# Tuning an antibody Fv against a BrnT family toxin

The target is a BrnT family toxin from Caulobacterales, and the sequence used here may be one domain of it.

Target sequence: MKVGFDPGKDASNRAKHGLSLADADLGDWKAAFIALDDRRDYGEFRWYAYLPIDGRVHVAIYTERGDVTWMISLRRANAREVRKYDELRRR

Starting heavy chain (HC) and light chain (LC) variable domains: VH: EVQLVESGGGLVQPGGSLRLSCAASGFTFGSSEMHWVRQAPGKGLEWVAYINVFFGITYYADSVKGRFTISADTSKNTAYLQMNSLRAEDTAVYYCARDIEYKPGKDFGMDYWGQGTLVTVSS VL: DIQMTQSPSSLSASVGDRVTITCRASQSTEIVVAWYQQKPGKAPKLLIYSTKKLASGVPSRFSGSRSGTDFTLTISSLQPEDFATYYCQQSSGSFTYTFGQGTKVEIK

Predicted structure:
Amino acid sequence: MKVGFDPGKDASNRAKHGLSLADADLGDWKAAFIALDDRRDYGEFRWYAYLPIDGRVHVAIYTERGDVTWMISLRRANAREVRKYDELRRR
Amino acid sequence: EVQLVESGGGLVQPGGSLRLSCAASGFTFGSSEMHWVRQAPGKGLEWVAYINVFFGITYYADSVKGRFTISADTSKNTAYLQMNSLRAEDTAVYYCARDIEYKPGKDFGMDYWGQGTLVTVSS
Amino acid sequence: DIQMTQSPSSLSASVGDRVTITCRASQSTEIVVAWYQQKPGKAPKLLIYSTKKLASGVPSRFSGSRSGTDFTLTISSLQPEDFATYYCQQSSGSFTYTFGQGTKVEIK
């Protein structure tokens, strides 16, 4: 997949979460759960996903710009989010 | 094979309530996006409601907001449409449909539909 | 909310004709469109998803395209089995999934 991001947001994400936004390219998107982010009217499609990366569920916020998956943030899922993911994926 | 089977339609008086069910099989229901779409006799298609089953996020057409509730039960692989305060204009065949999902870019289109269940709201 | 104005409301054409059906969106925001075929007494059938992608099992004479706020379904060579009503449906950041009014295609 093609992954893009703002370099300043990537630096911030690394400082906050210890993850590069580029790490989204390593995710198992076939196993992801995705929804539209409806918390605001962004004027564009924004999604959030529970995304497995190297066997651990992450929370990704992103948009699409052309054929590029444009990353906004990436963090490890907390225990409740992991539990929810595991319960539904095992089915 | 993907199957969607609606049930719960029938005759109901104005102001009454009815719950429709959409039993799903042949796909992973817990990661799916589901819609209800209705069609009044001799009329076009009208989108009614949406649910993202995993996240529980819902959207509604303005014509049904506050009266209808879409929900899902992953243990039964079933989506529901609770219809309250029914009106004559709610008379229609109600279809459930699955939204196609293609990751990470989100594709859109309802690739599987049930056969529909008739709801008649009449005095 | 985004409205989809579908035209024409009906048309008659001969087998082999090129048929074009248009849906116009009320706003120029980010939108994708699906196209459906419905025959009397049956559930709709998906033809085109995500504006221009052909659904599984759908003949290649069907195609979808976009120009600005205009979305188009084209049948390159109409066949007798294409007698049906056609609907567009939108998905957008407005969190609604509005249908066009429908186009009835009659074969002479």

The site spans strands carrying F33 to L36, W47, Y48, Y50, Y62 and E64, a charge-rich loop from D37 to F45, and helical residues including W29 and L88. Binder residues always carry HC or LC, and unlabelled residues belong to the target. Numbering runs sequentially along each chain and follows no antibody scheme.

All structures and binding effects here are computed, not measured. Each step mutates the best design so far, called the reference.

## Step 1: HC G30→F, HC F54→W and HC F55→Q

One mutation lies in CDR-H1 and two in CDR-H2. The starting design cannot be placed reliably on the target, so the old residues have no assignable contacts. Under these mutations, predicted affinity moves downward.

The variant has no dependable pose either, leaving no structural explanation and no way to single out one mutation. The starting design remains the reference.

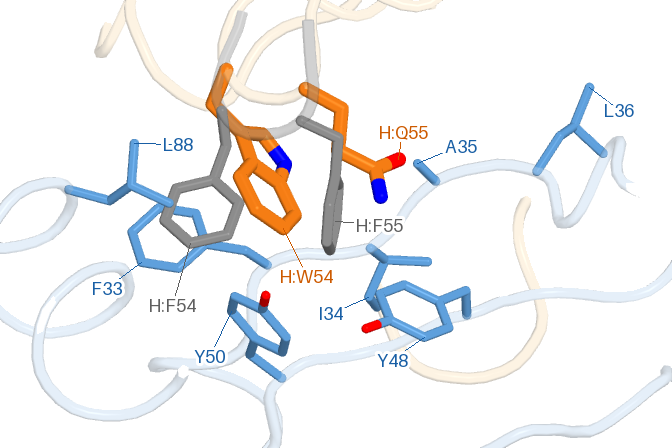
HC F54→W and HC F55→Q, with old side chains in gray, new ones in orange, and target residues including F33, Y48 and Y50 in blue. These views use one predicted model apiece and draw its polar contacts as dashes; only those that persist from model to model count as bonds in the text.

## Step 2: HC Y102→W and LC G93→P

CDR-H3 receives a larger aromatic ring, and CDR-L3 trades glycine for proline. The old contacts are again unknown. The variant behaves as an improved binder in the prediction, and both mutations are kept.

A pose now emerges, with LC P93 against E44 and F45, while HC W102 has no consistent partner. Proline may stiffen its loop and supply a nonpolar surface, but the two mutations cannot be credited separately.

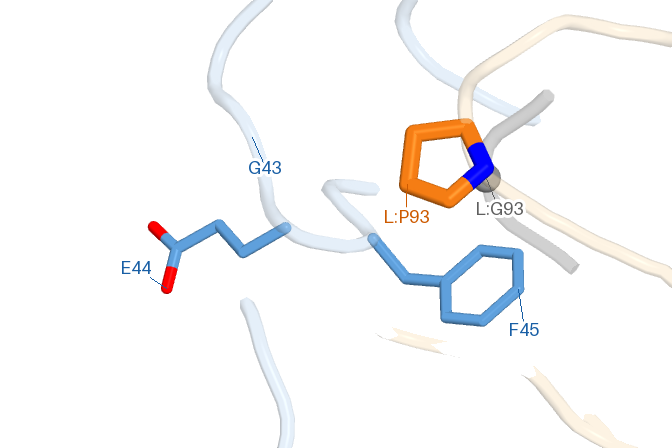
LC G93→P beside target G43, E44 and F45.

## Step 3: HC K106→G and LC P93→S

HC K106, in CDR-H3, lies against I34 and W47, and LC P93 meets E44 and F45. In modelled binding, the double variant is severely impaired, and it is dropped.

The pose becomes uncertain. Both mutations remove nonpolar surface and loosen a loop, so either could be responsible.

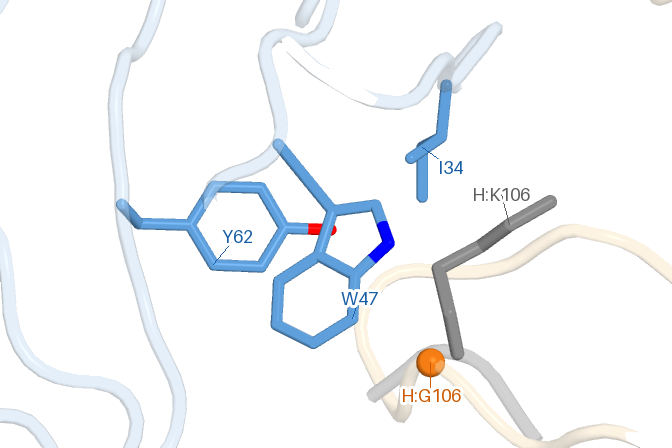
HC K106→G, overlaid on the reference pose, with target I34, W47 and Y62.

## Step 4: HC I57→N

HC I57, in CDR-H2, rests on Y48, and asparagine is a polar replacement of similar size. The mutation leaves the Fv a stronger predicted binder and enters the reference.

HC N57 sits against D38 and hydrogen-bonds to it. An amide can donate a hydrogen bond to a carboxylate, so it probably suits the edge of this charged loop better than a hydrocarbon does.

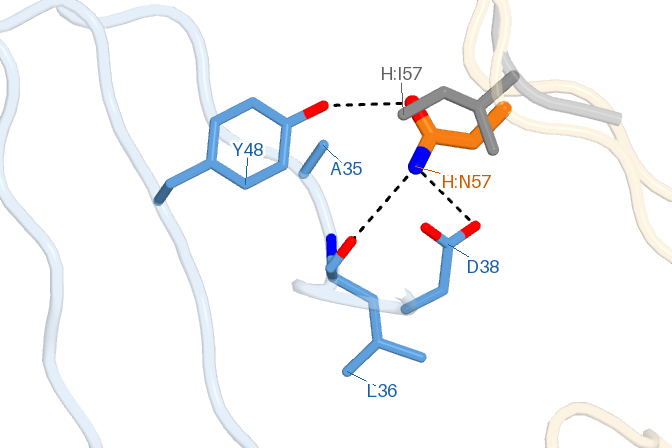
HC I57→N near target L36, D38 and Y48.

## Step 5: HC F55→K

The ring of HC F55, in CDR-H2, lies against Y48. The prediction suggests that lysine renders the binder far less potent at binding, so phenylalanine stays.

No reliable pose remains. A flexible, charged side chain is probably a poor substitute for a flat ring beside the target's tyrosine.

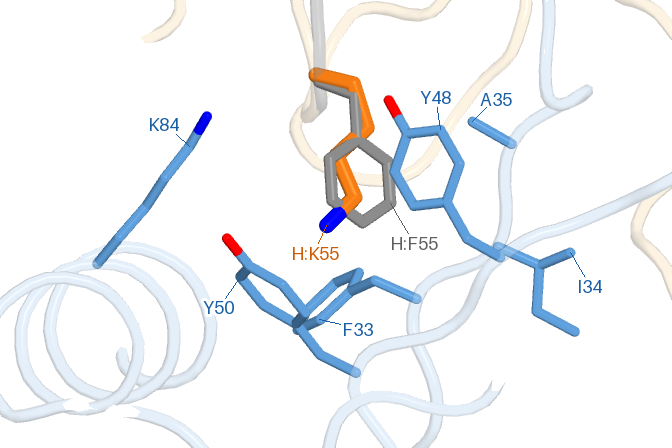
HC F55→K, overlaid on the reference pose, with target A35, Y48, Y50 and K84.

## Step 6: HC F55→L

The same partner of Y48 now becomes leucine, which is nonpolar but not aromatic. Under this mutation, computed affinity falls, and the reference stands.

HC L55 contacts A35, Y48 and Y50, so having more neighbours does not guarantee a better design. The penalty is milder than with lysine, suggesting that nonpolar character supplies part of what is needed and ring shape adds to it.

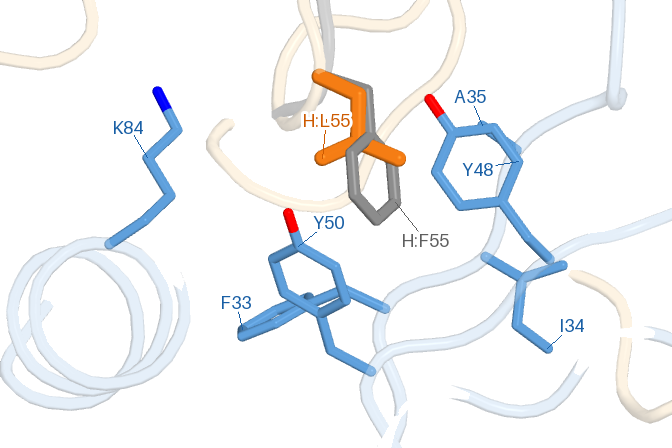
HC F55→L among target A35, Y48 and Y50.

## Step 7: LC P93→S and LC F95→N

In CDR-L3, LC P93 covers G43, E44 and F45, while LC F95 lies against L36, D38 and R40. The variant behaves as a badly compromised binder in the model and is set aside.

LC S93 only grazes D41, and LC N95 only grazes D38. The smaller polar residues apparently lose the close fit along the target loop, though their separate costs are unknown.

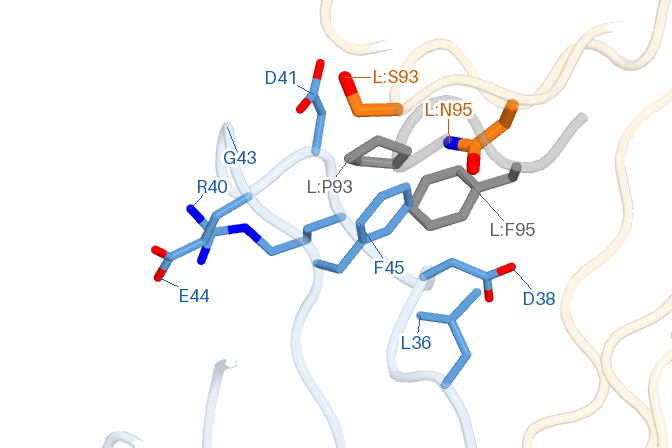
LC P93→S and LC F95→N with target L36, D38, R40, D41, E44 and F45.

## Step 8: LC E30→N

LC E30, in CDR-L1, leans on F45, and asparagine is shorter and neutral. Predicted binding is essentially unchanged, and the reference keeps glutamate.

LC N30 scarcely reaches F45. Neither that contact nor the negative charge seems to contribute much here.

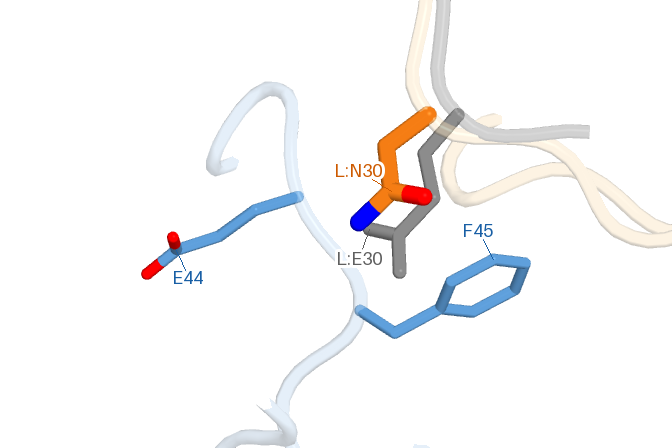
LC E30→N beside target E44 and F45.

## Step 9: HC K106→V

In the current reference, HC K106 lies against F45 and W47. Short, branched valine leaves the Fv a much weaker predicted binder and is not kept.

The variant cannot be positioned with confidence. Lysine's long chain can lie along aromatic rings, and its charge can interact with their faces. Valine may lack the reach, the charge or both.

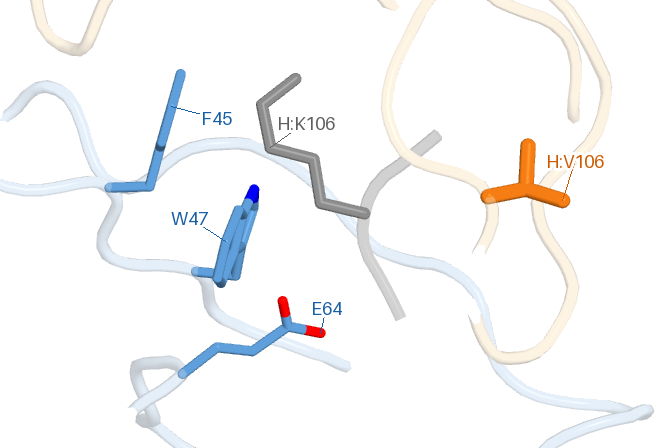
HC K106→V, overlaid on the reference pose, with target F45, W47 and E64.

## Step 10: HC K106→Q

Glutamine keeps more of lysine's length beside F45 and W47, without the charge. It is expected to render the binder far less potent than the reference, so lysine stays.

The pose is again unresolved. Taken with valine, this points to lysine's positive charge or its full length, although no salt bridge is seen that would confirm a role for charge.

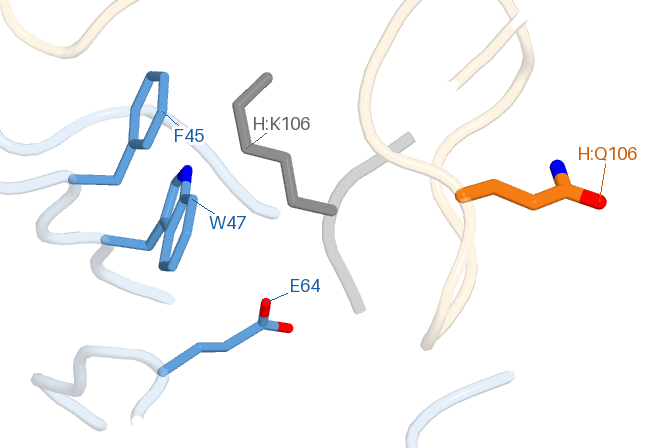
HC K106→Q, overlaid on the reference pose, with target F45, W47 and E64.

## Step 11: HC P104→T

HC P104, in CDR-H3, rests on W29. With threonine in its place, modelled affinity drops sharply, and the mutation is discarded.

HC T104 makes only glancing contact with M1, W29, I34 and E64, and a new contact between HC W102 and A35 does not compensate. Proline probably both shapes the loop and offers a ring that fits against tryptophan.

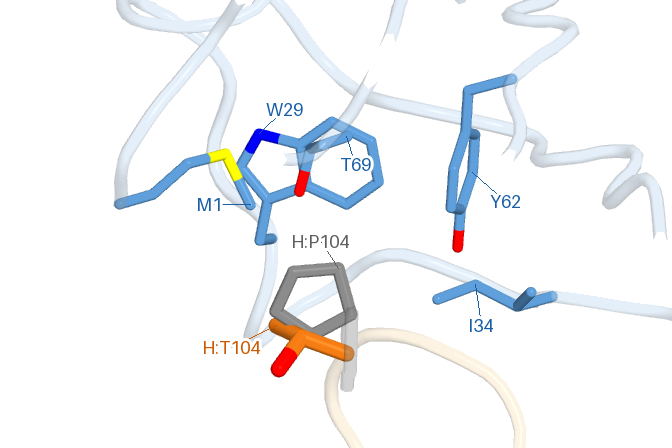
HC P104→T among target M1, W29, I34 and Y62.

## Step 12: HC S31→I

HC S31, in CDR-H1, just brushes F33. The isoleucine variant behaves as an improved binder in the calculation and becomes the reference.

HC I31 nestles against F33 and L88, a nonpolar patch that a larger hydrocarbon likely covers better than serine. Elsewhere, HC F54 loses contact with L88, and HC N57 gains a hydrogen bond to the D38 backbone.

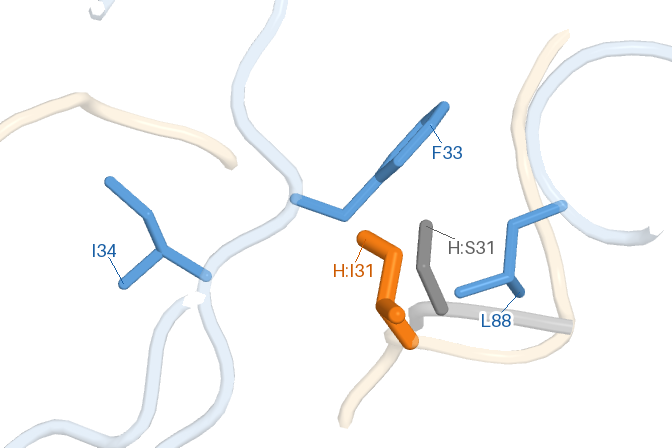
HC S31→I with target F33, I34 and L88, the earlier binder overlaid on the new pose.

## Step 13: HC P104→R

HC P104 now contacts M1, W29 and Y62. In predicted binding, the arginine variant is impaired, and proline is retained.

HC R104 finds no lasting partner, and HC Y59 no longer lies against D38. As with threonine, losing a compact, rigid ring is the likely cost.

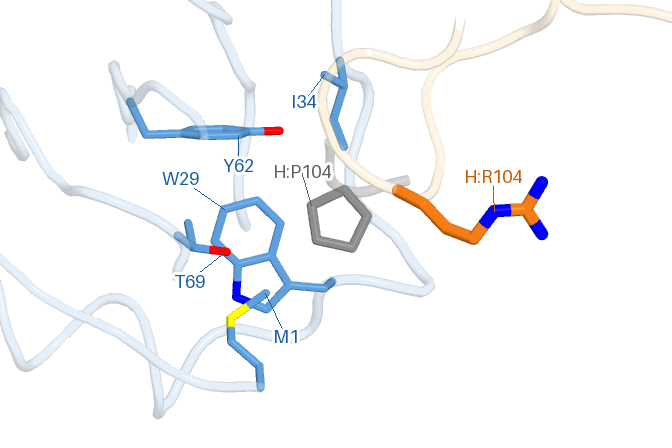
HC P104→R near target M1, W29 and Y62.

## Step 14: HC N57→G

HC N57 rests against D38 and hydrogen-bonds to both its side chain and its backbone. Glycine leaves the Fv a weaker binder in the model, so asparagine stays.

HC G57 hardly meets D38, although HC F55 picks up contacts with L36 and D37. Asparagine has now outperformed both isoleucine and glycine, which suggests that its hydrogen bonds matter.

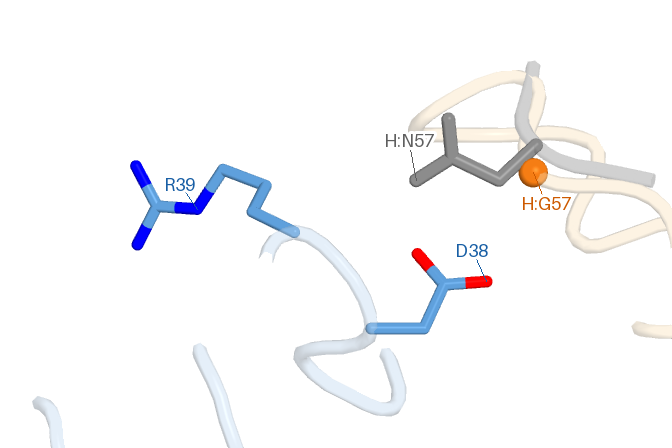
HC N57→G beside target D38 and R39.

## Step 15: HC D107→L

HC D107, in CDR-H3, has only a faint contact with W47. Leucine is predicted to render the binder more potent, and it is carried forward.

HC L107 fits against W47 and E64. The benefit may come from covering the tryptophan, removing a negative charge near E64, or both. Meanwhile, the backbone of framework residue HC T74 gains a hydrogen bond to R91, and HC K106 loses its contact with F45.

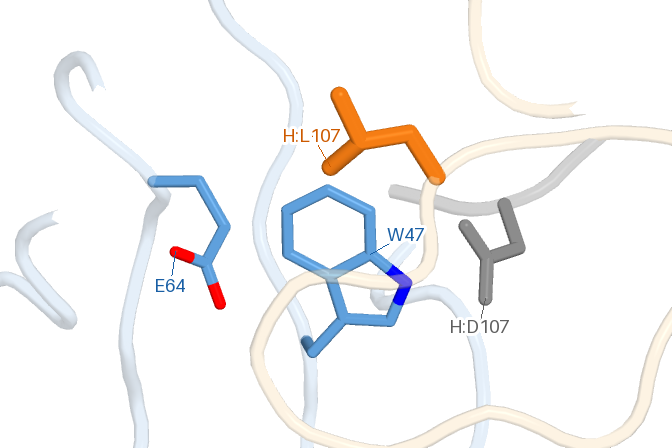
HC D107→L beside target W47 and E64.

## Step 16: HC Y50→L, HC K103→R and LC I31→V

HC Y50, in CDR-H2, skims L36 and D38. HC K103, in CDR-H3, lightly touches W29, K30, A32, I34 and Y62, while LC I31, in CDR-L1, has no regular partner. Under the three mutations, computed affinity moves upward, and all are kept.

HC R103 hydrogen-bonds to the A32 backbone, whereas HC L50 and LC V31 make no persistent target contact. HC P104 gains T69, but HC I31 loses I34, LC F95 loses R40, and HC Y59 loses a hydrogen bond to the D38 backbone. The arginine's bond is a tempting explanation, yet this step isolates none of the mutations.

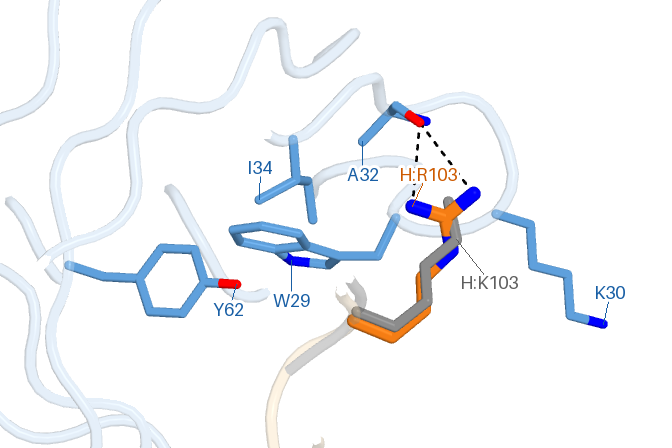
HC K103→R with target W29, K30, A32, I34 and Y62.

## Step 17: HC R103→G

Glycine removes the side chain that bonds to the A32 backbone. The variant is predicted to bind about as well as the reference, which keeps arginine.

HC G103 makes only marginal contact with I34, Y62 and E64, and HC P104 loses T69. The A32 hydrogen bond therefore looks dispensable, which cautions against crediting it for the previous gain.

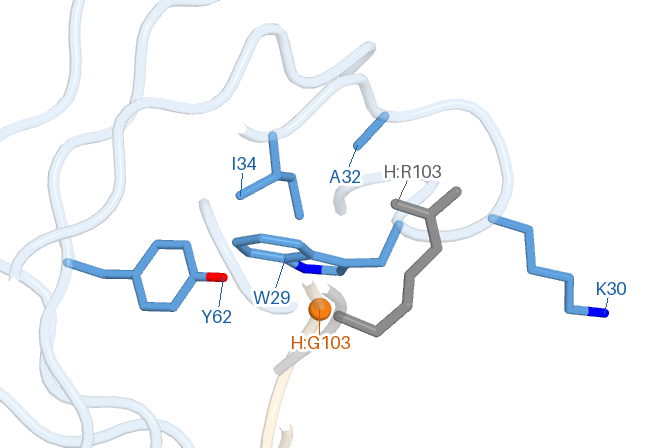
HC R103→G near target A32, I34 and Y62.

## Step 18: HC F55→Y

HC F55 lies against R39 and Y48, and tyrosine adds just a hydroxyl to its ring. Modelled binding is severely impaired, and phenylalanine stays.

HC Y55 contacts R39 and hydrogen-bonds to it, but loses Y48. The hydroxyl may draw the ring out of its nonpolar seat. Together with lysine and leucine, this suggests a preference for a ring with no polar group.

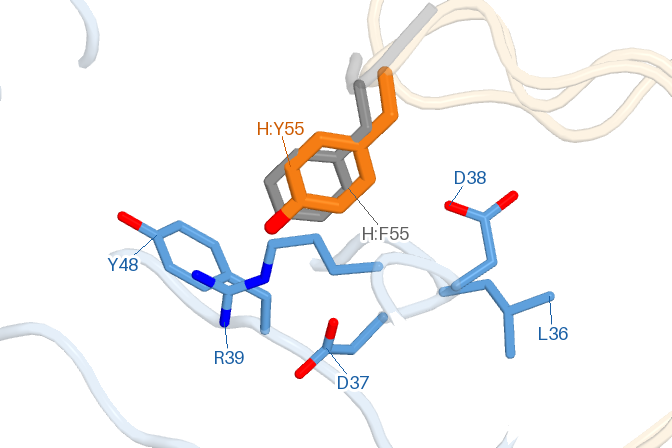
HC F55→Y with target D38, R39 and Y48.

## The resulting design

The best design overall is the one from step 16, predicted to bind far better than the start and with a confidently modelled interface. It carries HC S31→I, HC Y50→L, HC I57→N, HC Y102→W, HC K103→R, HC D107→L, LC I31→V and LC G93→P.

Final sequences: VH: EVQLVESGGGLVQPGGSLRLSCAASGFTFGISEMHWVRQAPGKGLEWVALINVFFGNTYYADSVKGRFTISADTSKNTAYLQMNSLRAEDTAVYYCARDIEWRPGKLFGMDYWGQGTLVTVSS VL: DIQMTQSPSSLSASVGDRVTITCRASQSTEVVVAWYQQKPGKAPKLLIYSTKKLASGVPSRFSGSRSGTDFTLTISSLQPEDFATYYCQQSSPSFTYTFGQGTKVEIK

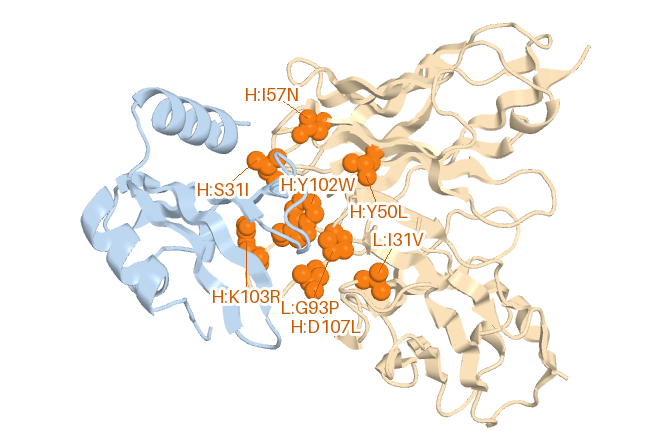
The whole complex, with the target in pale blue, the binder in pale orange and side chains that differ from the start as orange spheres.

## What this target wants from a binder

The predictions favor well-fitted nonpolar side chains over the target's aromatic residues: isoleucine at HC 31 against F33 and L88, phenylalanine at HC 55 against Y48, proline at HC 104 against W29, and leucine at HC 107 against W47. LC P93 and LC F95 line the target from L36 to F45, though they are tested only in combinations. HC F54, HC W102 and HC F108 add aromatic cover across the strands in the final model, without individual tests.

Polar residues are favored at particular spots. D38 suits hydrogen-bond donors, notably asparagine at HC 57, joined in the model by HC N52 and HC Y59. Lysine is strongly preferred to valine or glutamine at HC 106, even though the final contacts do not explain why.

The predictions argue against adding polarity at HC 55, replacing the proline at HC 104, stripping the side chain from HC 57, leaving aspartate at HC 107, or making LC 93 and LC 95 small and polar together. LC 30 and HC 103 appear more tolerant. A new hydrogen bond is no sure gain, especially when it comes at the expense of an aromatic contact.